Shaping a minibinder for a Deinococcus L-asparaginase

A protein surface that mixes nonpolar side chains, charged groups and exposed backbone poses a chemical problem: a binder must displace water from it while compensating any polar groups it buries. Here that surface belongs to the probable L-asparaginase (ansA) of Deinococcus radiodurans, and the binder has 80 residues.

The target sequence is: MPASLPRLALIHTGGTIASRPSPDGRGLTPQTPPALPGLEGVQVSEHQPFNLPSPHVTPAHMQQLAHLIEQLAGGHDAVVVTHGTDTLEETAFFLHLCLPAGLPVVLTGSMRHAEEVSWDGPGNLLDAAQVALCPQTAGRGPLVVFGGDIFDARTVTKVHTSAVDAFGGYPGPIGRIDRTAAGPQVHYFARPEPRPTFRPVTLERRVEILYAYAGWQGEGYAGALERADGLVIAALGTGNLPPELLPLIAATDKPVVLATRTHAGPILPVYGYAGGGATLVEAGAIPASFLNAHKARLLLLVLLNLGASREDIRRVFTQGVF

The starting binder is: SKVTIELRVDSPEEARKILWEILYLAIKYGGEVEFYIRNGKVTFTIEVNDPEEAERIAEEIKKLAEELGLKVEVEVREKE

Here is the predicted structure of the unmutated complex.
Amino acid sequence: MPASLPRLALIHTGGTIASRPSPDGRGLTPQTPPALPGLEGVQVSEHQPFNLPSPHVTPAHMQQLAHLIEQLAGGHDAVVVTHGTDTLEETAFFLHLCLPAGLPVVLTGSMRHAEEVSWDGPGNLLDAAQVALCPQTAGRGPLVVFGGDIFDARTVTKVHTSAVDAFGGYPGPIGRIDRTAAGPQVHYFARPEPRPTFRPVTLERRVEILYAYAGWQGEGYAGALERADGLVIAALGTGNLPPELLPLIAATDKPVVLATRTHAGPILPVYGYAGGGATLVEAGAIPASFLNAHKARLLLLVLLNLGASREDIRRVFTQGVF
Amino acid sequence: SKVTIELRVDSPEEARKILWEILYLAIKYGGEVEFYIRNGKVTFTIEVNDPEEAERIAEEIKKLAEELGLKVEVEVREKE
């Protein structure tokens, strides 16, 4: 019996990779990205659930994308998603939380558009497809491929506003793809890890983020807490806040998650002064582990929409069950 | 056996005036601290393992509240 060809679903969502300068010179306008070059022996289907710049993407769009990917799973061996770079890492993490295991899903985009010299769209797109079809990719969950680097959805972040190598994160890539005359070579530096899948029906809950700074006395906290079902605070250093936040955090039954405004590193609740991370955790705050504020917000959003108790939310965040 | 010191303060504004001192005392004696608001009042609960330390903490809190001109209710209970 003849072997069937691998089946790849290519899902376009927008971004610079799908944009060109407008004819009137007023900026970039949405366009379909170029065809996937050099991918012989693969059946490609194309889908476009939305065509948005990434600042316009919402968790509802991410859930729509997750549902489409699940519908495509029975008919495909892998999925590639093109996405704008400003919120790509949030979509990747949402898919990591909400997609069942098994089907490879790789997200990518570009920092340059098609009319720029050395534009990165075709290379990123081909790399993403080849990583997605690589047998060693199975079971790793959604990945981000950018500039030949392969990133875990939990840790990847955009670390530069304009550089072609704009993606990084702590601790860094989990693998690479290099193209050779003999074909692509994909190498992973770590083995896949099992993880739960979360399946919220709706995303009606609200999670807001507050940003700590020197001299912050809790401005905006009360209003945010009233509007939201939970909060994330991008705290200082290892998870420290001004002392004014301590009684405010102690006073609510709503979950308050501490992430850090620091570029990298976990919440470490070791400081005992008023507003130090140890006192905040004792008062009921939930350390975000390694998640940055916007990924912590997505996890909290998903858990709240599943009806998780404050204690269940604490266990998921602190035990790293995601 | 654990001993609970319960401190009730009339408002978040008043609680902030004594906040650091309460937390410092709890840390000094190895106690656990919880805070919450009900009906606009702030309650601090401090758990320690030694009844004599609990009485010392309660006495220091009452003294500090007097020095700061704060109206506070302090109650010490042994947990069975």

All structures and effects on binding come from computation, not experiment. Each candidate is made from the reference, the best design so far, and compared with it. Changes are always in the binder. The first reference is the starting design, which has no reliable placement on the target.

What happens with tryptophan in place of Phe35, arginine in place of Tyr36 and leucine in place of Ile37? Predicted binding stays just as poor. These changes in the second strand leave the binder without a defined position, and they are dropped.

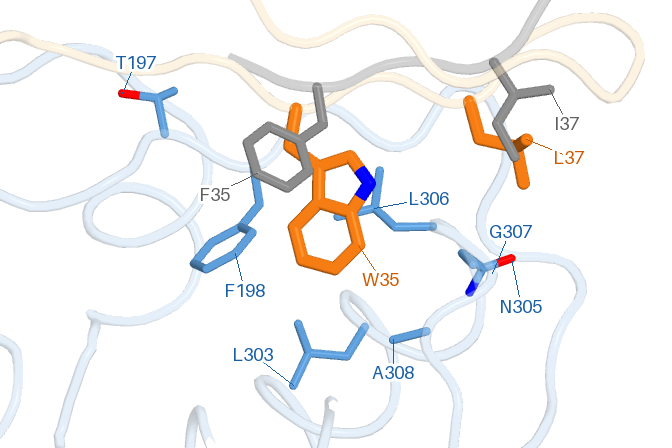
Tryptophan in place of Phe35 and leucine in place of Ile37 near target Phe198 and Leu306, with the old binder overlaid on the new pose, old side chains gray, new ones orange and target residues blue. Only one of the repeated predictions is pictured each time, with dashes for its possible hydrogen bonds; only those that persist from model to model count as bonds in the text.

How does the binder fare with methionine in place of Ile27, alanine in place of Gly31 and tryptophan in place of Tyr36? The calculation finds it no better. Altering the first helix and second strand together yields no dependable contacts, so the reference stands.

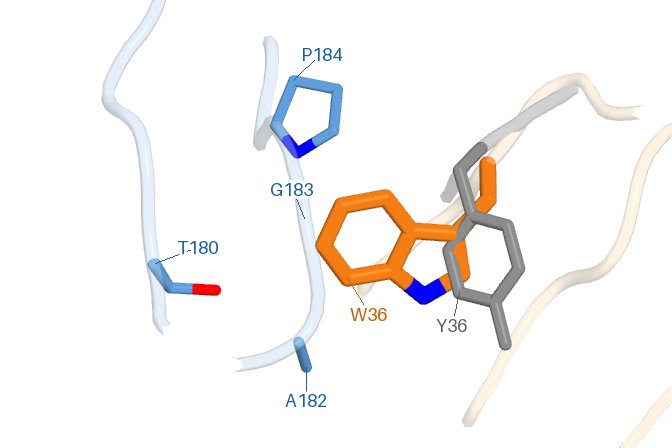
Tryptophan in place of Tyr36, overlaid near target Thr180 and Pro184.

What follows from phenylalanine in place of Leu19, asparagine in place of Ile27, lysine in place of Phe35 and tryptophan in place of Ile37? The modelled interaction remains equally poor. The same helix and strand still find no settled site, and nothing is kept.

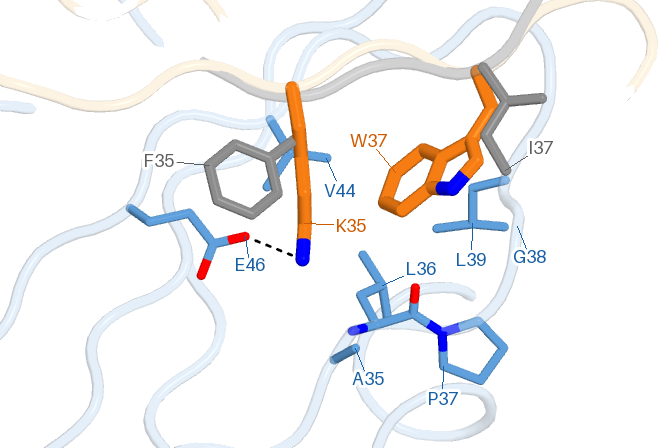
Lysine in place of Phe35 and tryptophan in place of Ile37, overlaid near target Leu36, Pro37 and Leu39.

What do methionine in place of Ile27 and alanine in place of Gly31 do by themselves? Predicted binding is again as poor as before. The placement is too uncertain to interpret, and the starting design remains the reference.

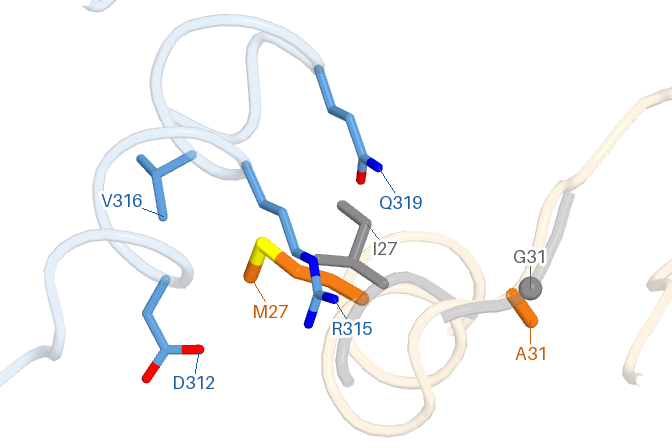
Methionine in place of Ile27 and alanine in place of Gly31, overlaid near target Arg315, Val316 and Gln319.

What comes of isoleucine in place of Leu23, phenylalanine in place of Tyr24, tyrosine in place of Ile27 and alanine in place of Gly31? Predicted affinity rises sharply, and the binder gains a defined position. On its first helix, Ile23 rests against target Pro196, while Phe24 meets target Arg315, Val316 and Val321. Tyr27 also lies against Val321 and hydrogen-bonds to the backbone of target Gln319. In the second strand, Ala31 only grazes target Pro194.

The helix appears to present a nonpolar face suited to these proline and valine side chains, though no single change can take the credit. All four pass into the new reference.

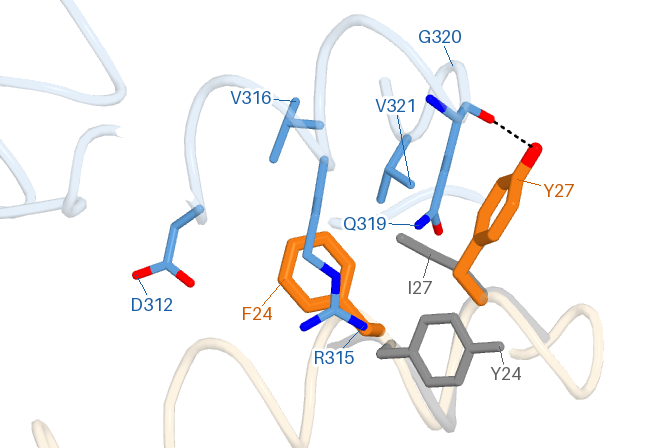
Phenylalanine in place of Tyr24 and tyrosine in place of Ile27, overlaid near target Arg315, Val316, Gln319 and Val321.

How does the model respond to leucine in place of Ile23, tyrosine in place of Phe24 and tryptophan in place of Tyr27? The modelled interaction gets much weaker. The helix contacts with target Pro196, Val316 and Val321 give way to an uncertain placement. Different branching at 23 or an added hydroxyl at 24 may spoil the fit, but the three effects cannot be separated here. The candidate is discarded.

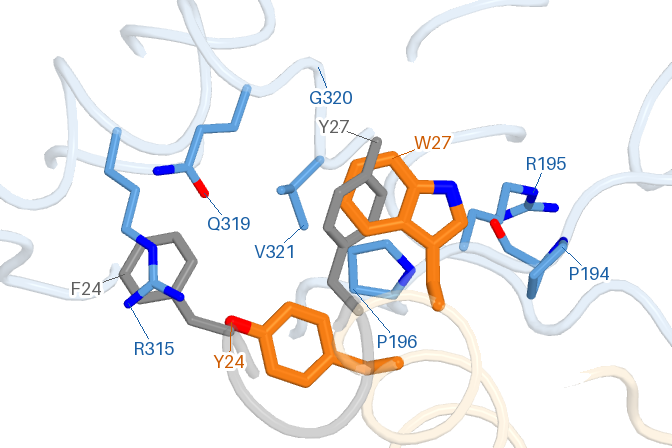
Tryptophan in place of Tyr27 and tyrosine in place of Phe24, beside target Pro196, Arg315 and Val321.

What about tyrosine in place of Ile23, leucine in place of Phe24 and tryptophan in place of Tyr27? This set is strongly disfavored by the calculation, and the defined position again disappears. Tyrosine may be too bulky where isoleucine meets target Pro196, and leucine may cover the target valines less well than a phenyl ring. The reference is unchanged.

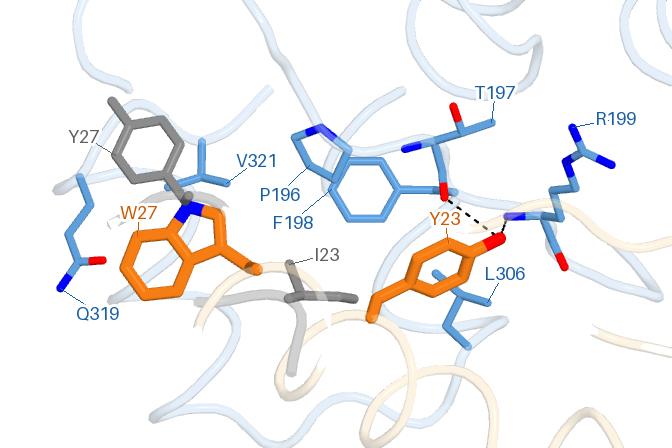
Tyrosine in place of Ile23 and tryptophan in place of Tyr27, beside target Pro196, Phe198 and Val321.

What is the effect of tryptophan in place of Tyr27 together with tryptophan in place of Thr45? Predicted affinity increases. Position 27 gives up its hydrogen bond to target Gln319 but now spans target Pro196 and Gly320 as well as Val321. Position 45, in the third strand, makes no lasting target contact before or after, so the broader ring at 27 is the likelier cause. This also suggests that the two preceding losses stem from positions 23 and 24. Both tryptophans are carried forward.

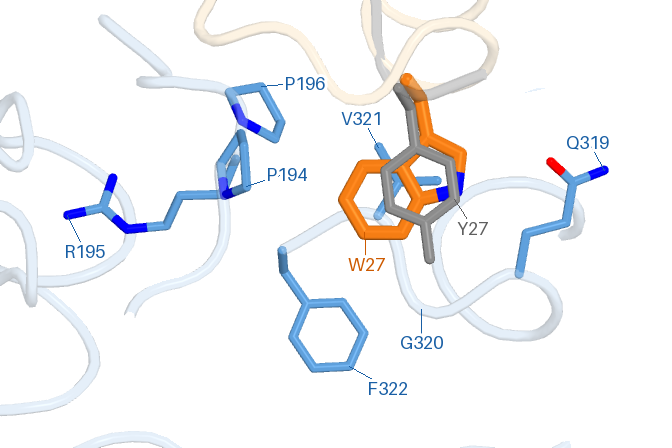
Tryptophan in place of Tyr27, beside target Pro196, Gln319, Gly320 and Val321.

Where do threonine in place of Glu6, tyrosine in place of Trp27 and arginine in place of Glu47 lead? Predicted affinity falls. Tyr27 recovers the hydrogen bond to target Gln319 but loses the packing against Pro196 and Gly320. Strand positions 6 and 47 have no persistent target contact in either form, which suggests that broad coverage at 27 is worth more than that bond. None of the changes is retained.

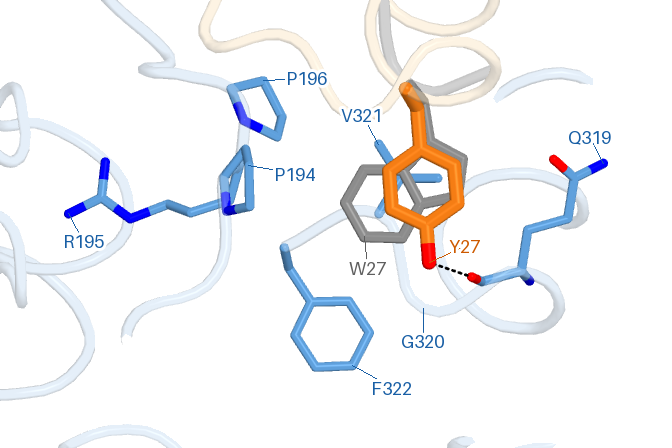
Tyrosine in place of Trp27, beside target Pro196, Gln319 and Val321.

What does threonine in place of Trp27 do alone? The change is computed to be unfavorable. The small side chain still reaches target Val321, but not Pro196 or Gly320. Elsewhere, binder Trp20 gains contact with target Val316, while binder Phe35 loses its packing against target Arg199. This single change isolates the value of tryptophan, probably its large flat surface, and Trp27 stays.

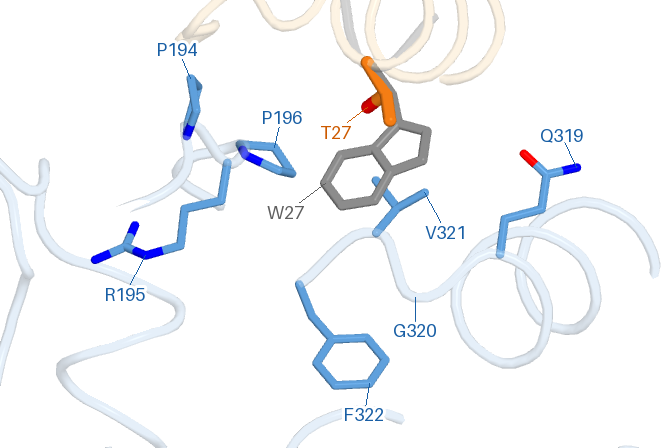
Threonine in place of Trp27, beside target Pro196, Gly320 and Val321.

How does a candidate with phenylalanine in place of Leu7 and arginine in place of Glu47 compare? Predicted affinity is about the same. These positions, in the first and third strands, do not consistently touch the target with either side chain, and the changes are set aside.

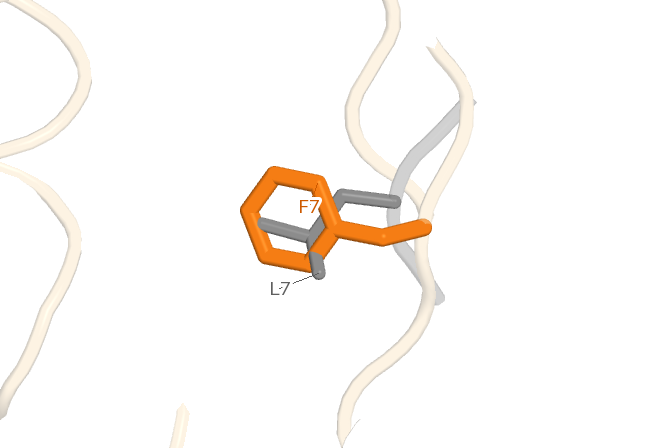
Phenylalanine in place of Leu7, with no target residue near enough to draw.

And phenylalanine in place of Leu7 with isoleucine in place of Val42? The modelled interaction holds roughly level. Neither strand position engages the target, although contacts shift elsewhere. Binder Leu19 and Glu34 gain packing against target Leu306 and Arg199, respectively, while binder Trp20, Phe24 and Trp27 lose it against target Leu306, Val321 and Pro196. The shifts may offset one another, and the reference stands.

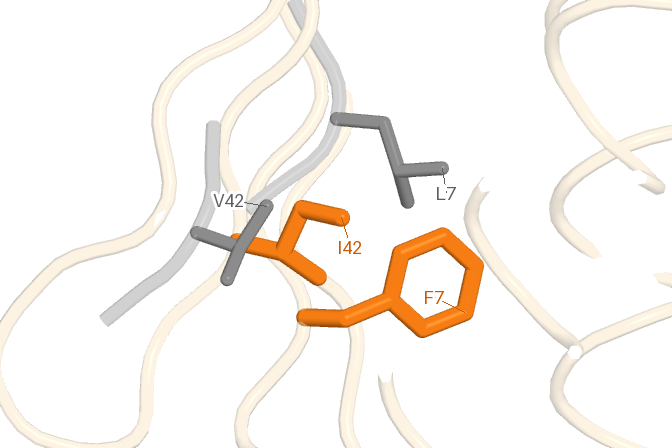
Phenylalanine in place of Leu7 and isoleucine in place of Val42, overlaid with no target residue near enough to draw.

What results from asparagine in place of Gly30 and glutamine in place of Glu34? The modelled interaction gets stronger. In a binder loop, Asn30 settles against target Pro194, which glycine only brushes. In the second strand, Gln34 replaces a salt bridge to target Arg199 with a hydrogen bond. The added packing may help, and a neutral amide may cost less to strip of water than a carboxylate, but neither change is tested alone. Both enter the reference.

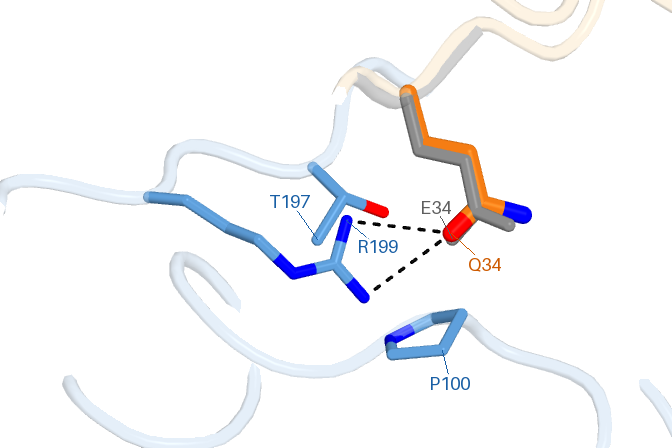
Glutamine in place of Glu34, beside target Pro100, Thr197 and Arg199.

What happens with isoleucine in place of Arg16 and leucine in place of Trp27? Predicted affinity decreases steeply, and no reliable placement remains. In the reference, Arg16 on the first helix only skims target Leu306 and Gly307, whereas Trp27 covers Pro196, Gly320 and Val321. Losing the ring probably matters, yet threonine at 27 preserves a defined position, so leucine's shape or the change at 16 may contribute. Neither is kept.

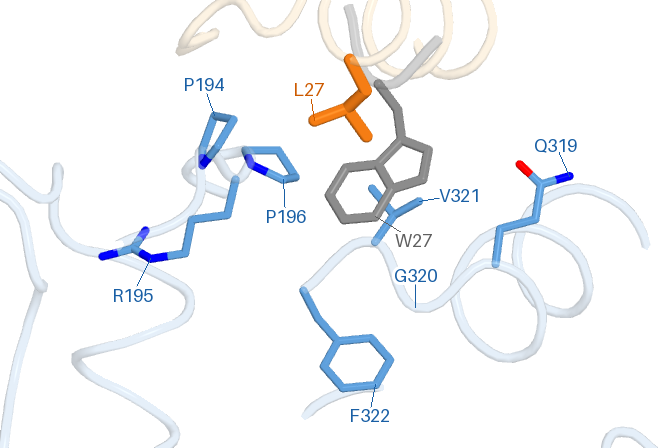
Leucine in place of Trp27, beside target Pro196, Gly320 and Val321.

The best design overall differs from the start by carrying Ile23, Phe24, Trp27, Asn30, Ala31, Gln34 and Trp45. It is far more favored by the calculation, although its interface is predicted with only moderate confidence.

Its sequence is: SKVTIELRVDSPEEARKILWEIIFLAWKYNAEVQFYIRNGKVTFWIEVNDPEEAERIAEEIKKLAEELGLKVEVEVREKE

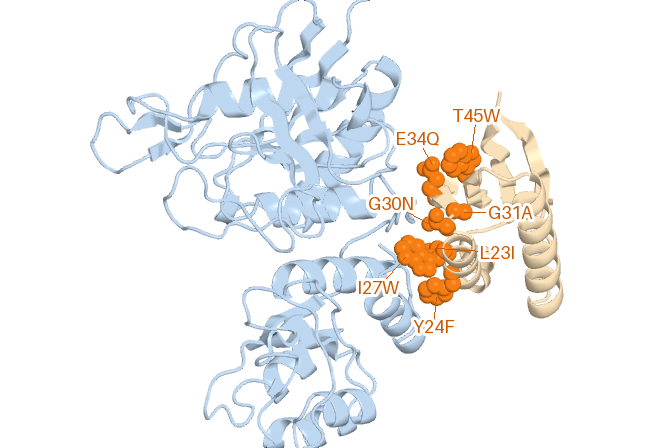
The final complex, with the target pale blue, the binder pale orange and side chains that differ from the start as orange spheres.

For this target, the predictions favor a nonpolar, largely aromatic helix face. Binder Ile23 sits against target Pro196 and Phe198, Phe24 against Asp312, Arg315, Val316 and Val321, and Trp27 across Pro196, Gly320 and Val321. Binder Trp20, never varied, adds contacts with target Phe198, Leu303, Leu306, Ala308 and Asp312.

Beside the helix, they favor a loop and strand that combine packing with hydrogen bonds. The neutral amides Asn30 and Gln34, supported only as a pair, meet target Pro194 and Arg199. Binder Val33 touches target Pro196 and pairs backbone to backbone with Thr197, while binder Phe35 forms a backbone hydrogen bond with target Arg199 and lies against it and Leu306. The calculations argue against shrinking the side chain at 27, even for a hydrogen bond, and against replacing Ile23 and Phe24 together. They show no benefit from the changes tried away from the interface at 7, 42 and 47.